User: The target is an HD domain-containing protein from Blautia coccoides, possibly one domain of it, and the binder is a 75-residue minibinder. Here are the two starting sequences.
Target: MLEHYPELDAGKTLLMCLIHDIGEIYDGDISAALLSDSSQKYQGEHRAAERVFSLLPDRQKKSFMDLWQEYEDGRTPESRLVKALDKAETIIQHNIGKNPPNFDYAFNLQYGKPYFTEDALLEEIRSALDEETRRHIP
Starting binder: DDDSDDFSEVFDEAKKRFSEFVDDEDVKLALEVLKQAASDDDDDDEVERIPHKIAKKLFLLSAFFFFEDLVRRRS

A model of the two together, with the target as the first chain:
């Protein structure tokens, strides 16, 4: 996959994958339901990420925090690729795993779809995921 | 269950490829950070939740290296 994106920083992208949701670990699913303001959600996640990364040596603390911020901003090709794969993983887990009763598979046909329209490889991946998702819909 | 062990082999190969781009110490520190964060909030299932979170990250890493091959097998 990374071979199709020679202009991307592969090391940055791979590290970003590991740490991109670190700010959500402390809050779990509570922050989305309780925080109606996206700014409050961001500040909570930023504080959580900074707290966790403060366990690291200064060099990694800074670089990991920068990567986390780049992912949140979603403005670079690297960050958008990681967001696309994160959405793909979520869809795969819903298609393979056990879900709550009445899980809305039709919602997943739209979930995160813009992240996959940037190139032909991502569109091919999304088409395969959506084919599996449709198998769950009567 | 040999098919479920295929992820372990794919993971080992992805880890080798990953170390070509990212220092092994950065990988270890990232994983330690994930383990520390998961242990702070969750009750008795932190060990199980930690493996699930780590498995998700490893799946994403494997997808970076092998995802197109997985998609094309399905077509």
């Amino acid at each position: 996959m990374l071979e199709h994106y020679p202009e991307l920083d592969a090391g940055k992208t791979l590290l970003m994958c590991l740490i991109h949701d670190i700010g959500e670990i402390y809050d779990g699913d509570i922050s989305a339901a309780l925080l109606s303001d996206s700014s409050q959600k961001y500040q909570g996640e930023h504080r959580a990420a900074e707290r966790v990364f403060s366990l690291l040596p200064d060099r990694q603390k800074k670089s990991f925090m920068d990567l986390w911020q780049e992912y949140e901003d979603g403005r670079t090709p690297e960050s958008r690729l990681v967001k696309a794969l994160d959405k793909a993983e979520t869809i795969i887990q819903h298609n393979i795993g056990k879900n709550p009763p009445n899980f809305d598979y039709a919602f997943n046909l739209q979930y995160g779809k813009p992240y996959f329209t940037e190139d032909a490889l991502l569109e091919e991946i999304r088409s395969a995921l959506d084919e599996e998702t449709r198998r769950h819909i009567p | 269950d040999d098919d479920s062990d295929d992820f372990s082999e794919v993971f080992d190969e992805a880890k080798k490829r990953f170390s070509e781009f990212v220092d092994d110490e950065d990988v270890k520190l990232a994983l330690e950070v994930l383990k520390q964060a998961a242990s702070d909030d969750d009750d008795d299932d932190e060990v199980e939740r930690i493996p699930h979170k780590i498995a998700k990250k490893l799946f994403l890493l494997s997808a970076f290296f092998f995802f197109e091959d997985l998609v094309r097998r399905r077509s």
How does the starting design sit on the target?

Model: The model doesn't settle on a placement for it, so no starting contact can be trusted. HD domains are named for a conserved histidine and aspartate that typically help bind metal. The binder has three helices: Phe18 is on the first, Glu25 to Ala37 lie on the second, and the long third runs from about residue 46 towards the end. The structures and binding outcomes discussed here are all computed, not measured in experiments.

User: Take Lys53Leu/Leu60Met, both on the third helix. What happens?

Model: The pair is favored by the calculation and becomes the working design. With no reliable earlier pose, only the new contacts can be described. Leu53 rests against the target's Ile25, while Met60 reaches Cys17, His20, Leu85, Asp86 and Glu89. Swapping a charged lysine for leucine plausibly suits the greasy Ile25, but the edits came together, so neither can be credited alone.

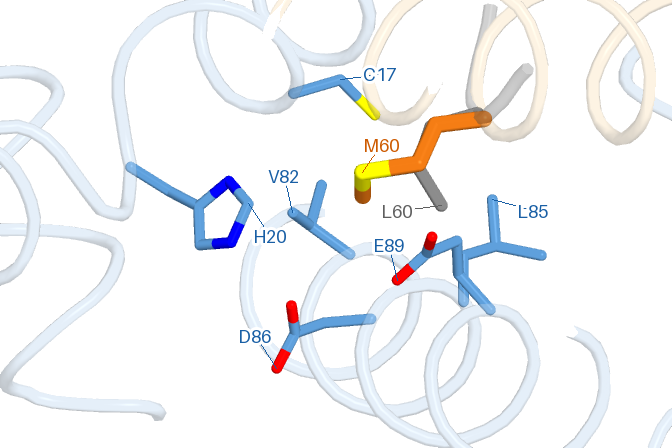
Leu60Met in close-up, with the old side chain gray, the new one orange and the target's Cys17, His20, Val82, Leu85, Asp86 and Glu89 blue. In every panel, a dashed line is a polar contact in that particular model; some don't hold up in repeat predictions, and the text doesn't count them.

User: Now Val22Glu/Ala37Val. Val22 is in the loop after the first helix, and Ala37 is near the end of the second.

Model: The calculation neither favors nor disfavors this design, so the working design stays. Val22 had touched the target's Gly11 and Leu14; Glu22 holds no lasting contact. Ala37 had met Ile22 and Val52, and Val37 meets Ile25, Tyr26 and Val52. The larger valine may offset what the loop gives up, though the paired test can't show that.

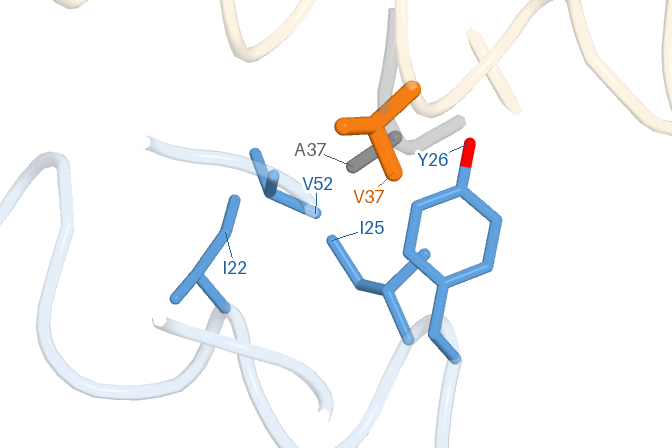
Ala37Val in close-up, beside the target's Ile22, Ile25, Tyr26 and Val52.

User: What does Phe64Arg do, on the third helix?

Model: It is disfavored by the calculation, and the working design is kept. Phe64 sits in an oily patch of the target made by Leu2, Thr13, Leu14, Cys17, Leu81 and Leu85. With Arg64 the model no longer gives a dependable pose. A likely reason is that a charged side chain is poorly matched to such greasy surroundings.

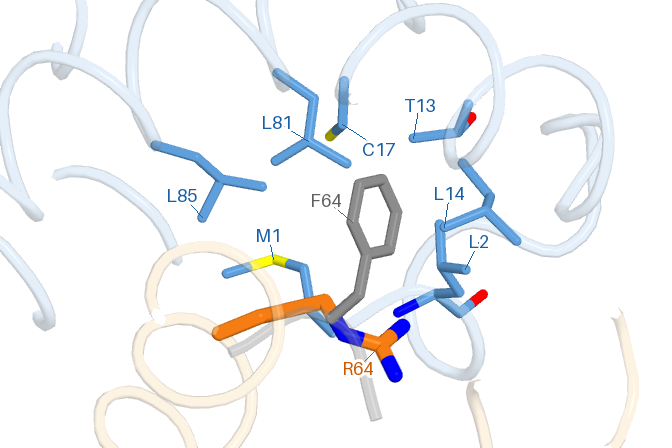
Phe64Arg in close-up, among the target's Met1, Leu2, Thr13, Leu14, Cys17, Leu81 and Leu85.

User: And Leu34Ala, in the middle of the second helix?

Model: Disfavored, and again not carried forward. Leu34 fills space against the target's Leu18 and Ile22. Alanine is nonpolar too but much smaller, so the probable cost is lost packing. The new pose is too uncertain to show what replaces it.

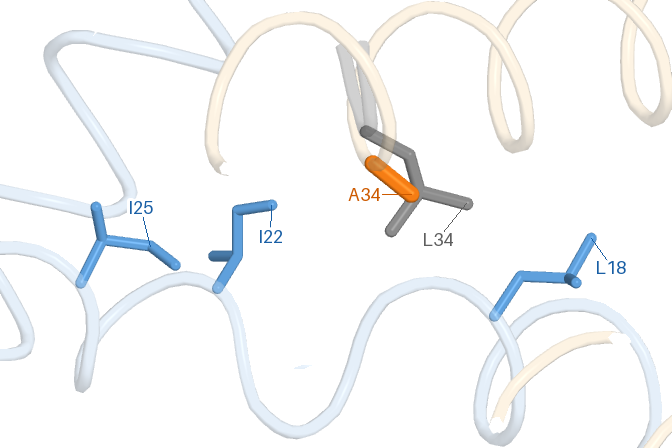
Leu34Ala in close-up, with the target's Leu18, Ile22 and Ile25.

User: Try Phe18Trp/Glu25Phe, which changes the first helix and the start of the second.

Model: This design is strongly disfavored by the calculation, so the working design stands. Phe18 had nestled against the target's Leu14 and Leu18, while Glu25 made only marginal contact with Gln60. No trustworthy pose remains. Tryptophan's extra bulk may not fit where phenylalanine did, but Glu25Phe could equally be to blame.

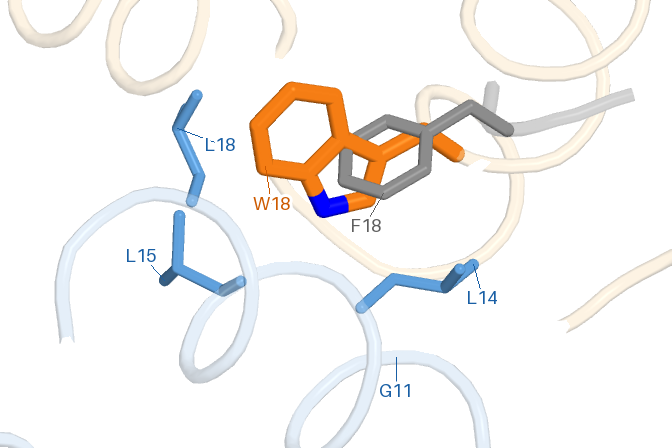
Phe18Trp in close-up, near the target's Gly11, Leu14, Leu15 and Leu18.

User: How about Phe65Lys, right beside Phe64?

Model: The calculation is indifferent, and the edit is not kept. Phe65 had touched the target's Leu14, and Lys65 finds no stable partner. The pose moves: Lys57 gives up its hydrogen bond to the backbone of Leu18, while the binder's Asp24, Val27 and Leu31 gain contacts with Gly11, Leu15 and Leu18. Position 65 seems to lie at the edge of the interface, where a polar residue can be tolerated.

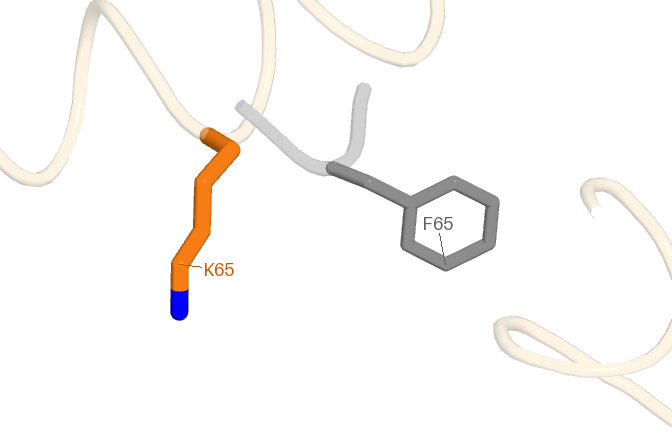
Phe65Lys in close-up, the old binder laid onto the new pose, with no target residue near enough to be drawn.

User: Next is Leu29Trp/Ala37Glu, both on the second helix.

Model: The calculation strongly disfavors it, leaving the working design in place. Leu29 had packed against the target's Leu56, Gln60 and Phe64, and Ala37 against Ile22 and Val52. Neither new side chain has a reliable placement. Trp29 may be too large and Glu37 too polar for these sites, but the pair can't separate the two.

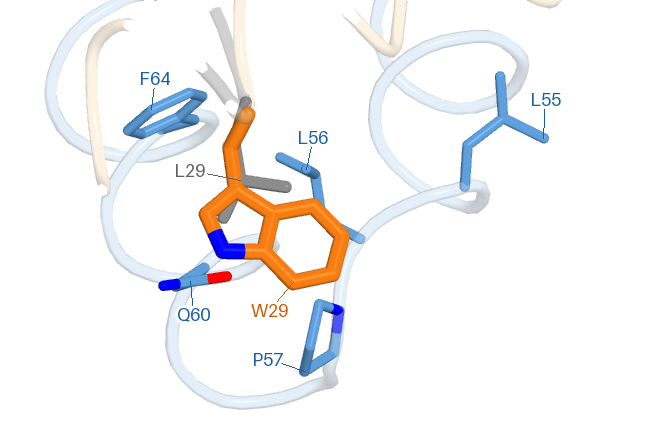
Leu29Trp in close-up, with the target's Leu55, Leu56, Pro57, Gln60 and Phe64.

User: What about Glu25Arg/Lys57Glu?

Model: Strongly disfavored as well, and dropped. Lys57, on the third helix, had formed a salt bridge with the target's Asp21 and hydrogen bonds to the backbone of Cys17 and Leu18. Glu57 would put negative charge near negative Asp21, a plausible source of trouble. Glu25 had contributed little, though its change to arginine can't be ruled out as a cause.

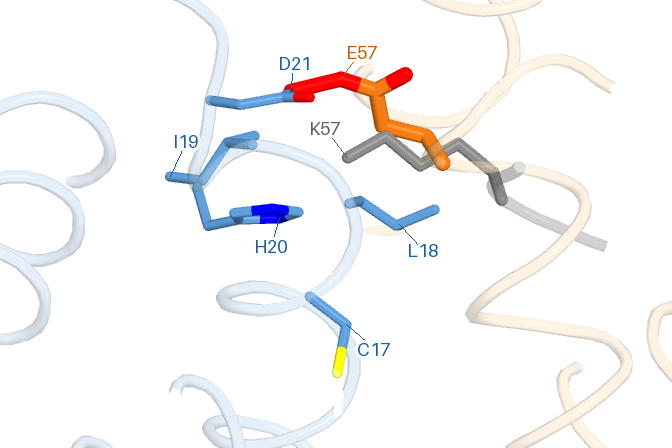
Lys57Glu in close-up, around the target's Cys17, Leu18, Ile19, His20 and Asp21.

User: Now a single edit, Leu29Ile.

Model: This one is strongly favored by the calculation and becomes the working design. Ile29 keeps Leu29's contacts with the target's Leu56, Gln60 and Phe64 and adds Pro57. Elsewhere, Phe67 gains Ala88, Val71 gains Ile125, and Arg74 forms a salt bridge with Glu131. Isoleucine has the same size and greasiness as leucine but a different shape, which may fit better here; the contacts at position 29 alone hardly explain so large an effect.

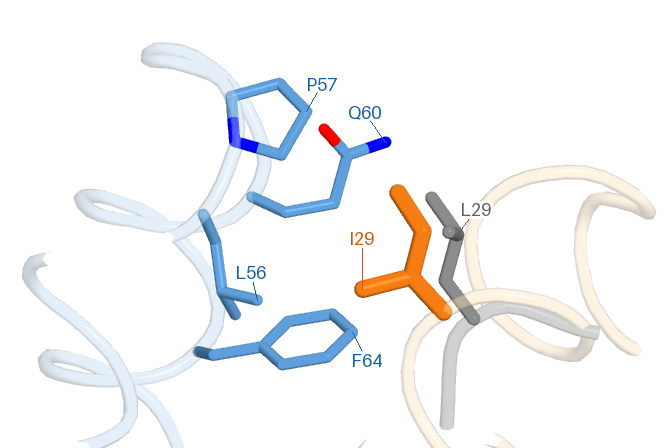
Leu29Ile in close-up, with the target's Leu56, Pro57, Gln60 and Phe64.

User: Then Phe18Gln/Val33Thr, on the first and second helices?

Model: It is strongly disfavored, so Phe18 and Val33 remain. Phe18 had packed on the target's Leu14 and Leu18, and Val33 on Ile22, Val52 and Leu56. Both replacements are more polar than these oily surroundings would seem to suit. The model loses its clear pose, and the blame can't be divided.

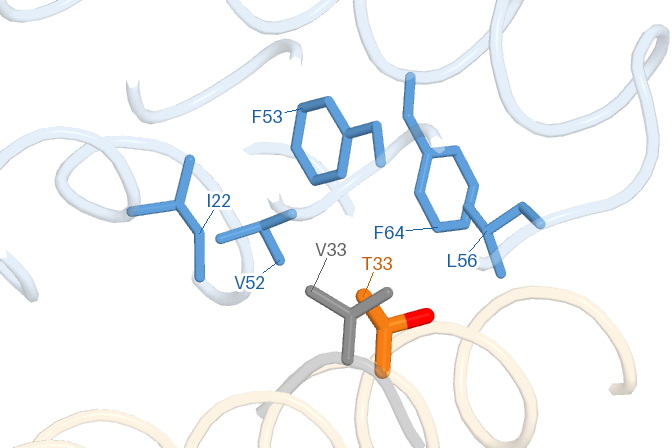
Val33Thr in close-up, beside the target's Ile22, Val52, Phe53, Leu56 and Phe64.

User: Consider Leu53Arg/Lys57Ala, one turn apart on the third helix.

Model: The calculation strongly disfavors the design, and it isn't adopted. Arg53 still touches the target's Ile25 and gains a salt bridge with Asp21 plus hydrogen bonds to the backbone of Asp21 and Glu24. Ala57 keeps only its packing on Leu18, losing the salt bridge with Asp21 and the backbone hydrogen bonds to Cys17 and Leu18. The pose also shifts, and several contacts from Val22, Ala30 and Phe64 disappear. Arg53's new polar contacts evidently don't make up for the overall change.

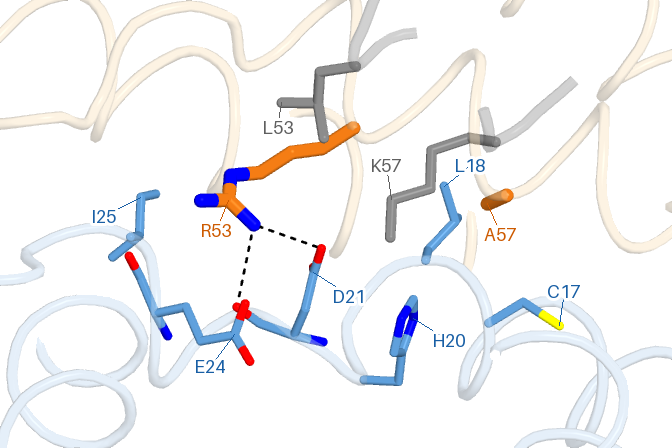
Leu53Arg and Lys57Ala in close-up, with the target's Cys17, Leu18, His20, Asp21, Glu24 and Ile25.

User: Phe18Asp/Lys56Arg?

Model: Another strongly disfavored design; the working design holds. Phe18 had packed on the target's Leu14 and Leu18, and Lys56 had paired with Asp21 and Asp86 while resting on Glu89. Arg56 keeps the positive charge, whereas Asp18 places a negative one beside leucines, so position 18 is the likelier problem. That remains a guess, since the new pose is unclear.

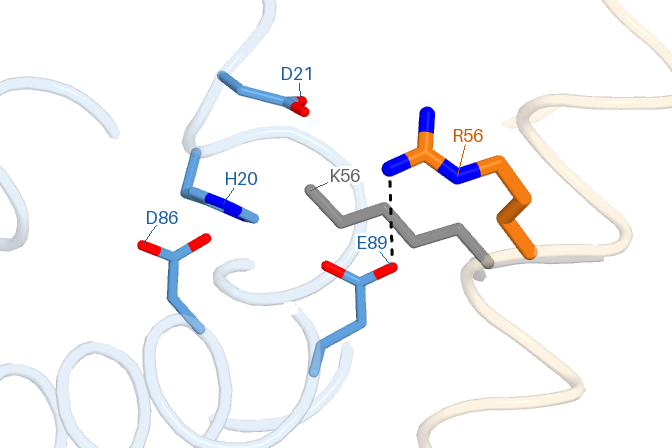
Lys56Arg in close-up, near the target's His20, Asp21, Asp86 and Glu89.

User: And Leu61Ile/Phe67Tyr, both on the third helix?

Model: Favored by the calculation, and now the working design. Ile61 keeps Leu61's contact with the target's Leu14. Phe67 had packed on Met1, Leu85, Ala88, Ile92 and Ile125; Tyr67 instead packs on Leu81, Asp119, Leu121 and Leu122 and hydrogen-bonds to Asp119. Tyrosine stays aromatic while adding a polar group, which may help, but the pair shares the credit.

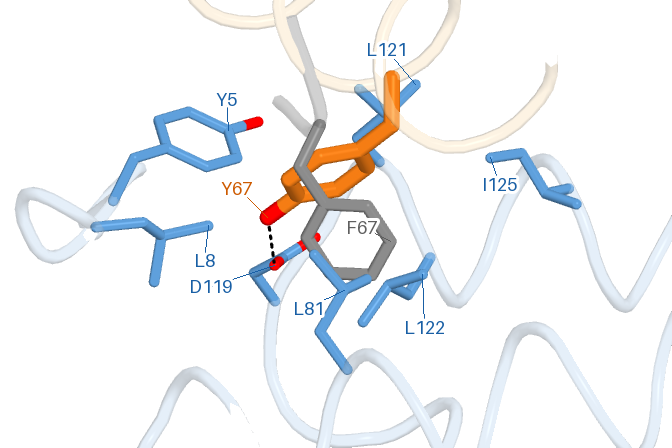
Phe67Tyr in close-up, the old binder laid onto the new pose, with the target's Tyr5, Leu8, Leu81, Asp119, Leu121, Leu122 and Ile125.

User: What follows from Glu46Leu, at the start of the third helix?

Model: The calculation favors it, so Leu46 joins the working design. Glu46 had no lasting contact with the target, while Leu46 packs on Ile25 and Tyr26. A greasy side chain probably suits those neighbors better than a charged one. The pose also shifts, rearranging contacts around the binder's Phe21, Val22, Asp24 and Ile29.

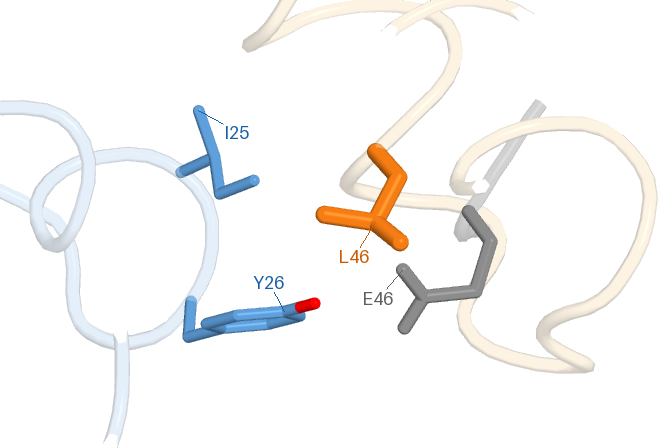
Glu46Leu in close-up, the old binder laid onto the new pose, with the target's Ile25 and Tyr26.

User: Val71Arg, near the end of the third helix?

Model: This edit is disfavored, and Val71 stays. Valine had packed on the target's Glu124 and Ile125. Arg71 turns up beside Tyr5 and Leu8, with hydrogen bonds to the backbone of Tyr5 and Pro6, as the pose shifts. The new polar contacts seem not to repay the lost placement.

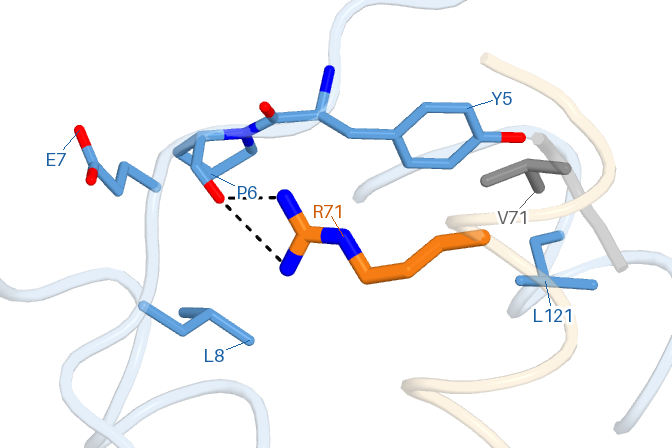
Val71Arg in close-up, the old binder laid onto the new pose, with the target's Tyr5, Pro6, Glu7, Leu8 and Leu121.

User: Asp26Gln, early in the second helix?

Model: It makes no real difference to the calculation, and the working design is unchanged. Asp26 and Gln26 both pack on the target's Phe64. The negative charge appears to do little here, which would fit the neutral result.

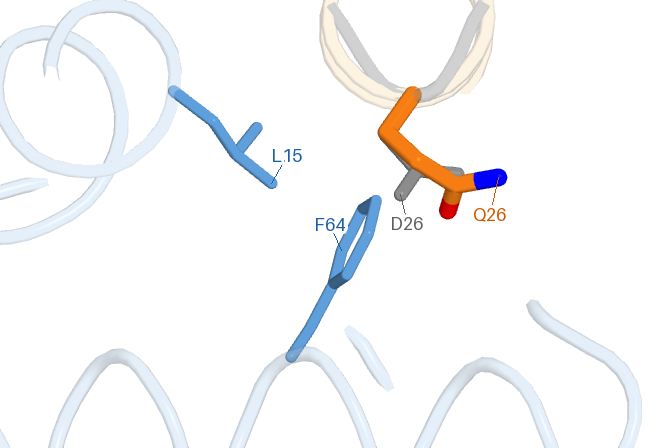
Asp26Gln in close-up, beside the target's Leu15 and Phe64.

User: And Val22Met/Phe59Thr, in the loop and on the third helix?

Model: The pair is disfavored, so neither edit is kept. Val22 had touched the target's Met1 and Ala10, but Met22 has no steady contact. Phe59 had packed on Glu89, Ile92, Gln93 and Ile96; the smaller Thr59 keeps only Glu89 and Ile92. Lost packing at 59 is a plausible cause, though the pose shifts and the edits aren't separated.

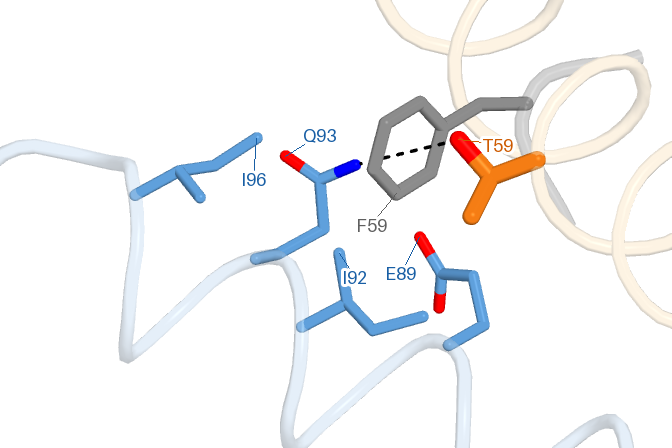
Phe59Thr in close-up, with the target's Glu89, Ile92, Gln93 and Ile96.

User: Which design stands at the end?

Model: The best is the one reached with Glu46Leu. It carries Lys53Leu, Leu60Met, Leu29Ile, Leu61Ile, Phe67Tyr and Glu46Leu, and the calculation strongly favors it over the start.
Final binder: DDDSDDFSEVFDEAKKRFSEFVDDEDVKIALEVLKQAASDDDDDDLVERIPHLIAKKLFMISAFFFYEDLVRRRS

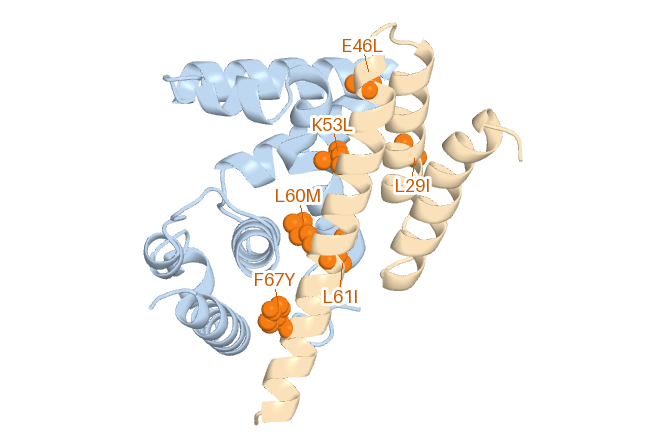
The whole final complex, target pale blue and binder pale orange, with the side chains that differ from the start as orange spheres.

User: So what does this target want from a binder?

Model: The predictions favor a greasy face with a few well-placed positive charges. On the second helix, Leu34 needs its size against the target's Ile22 and Ile25, and position 29 favors isoleucine over leucine. On the third, Phe64 should stay greasy against Leu85, Leu121 and Ile125, Val71 is preferred to arginine, and leucine suits position 46 beside Ile25 and Tyr26.

Other lessons are less certain because edits came together. Phe18 is best kept: designs replacing it with tryptophan, glutamine or aspartate all fare badly, but always with a second edit. Leu53, Met60, Phe59 and Val33 also look worth keeping. Lys57 appears valuable for its salt bridge with Asp21 and its hydrogen bond to the backbone of Cys17, and Lys56 adds salt bridges with Asp21 and Glu24. Tyr67 keeps an aromatic ring among greasy residues, though its hydrogen-bond partner changes from Asp119 to Glu132 between poses.

Avoid charge in the greasy core and negative charge facing Asp21. Positions 26 and 65 are more forgiving, at least for the single edits tried, so they offer room for other needs. Whether the final design truly binds remains unknown.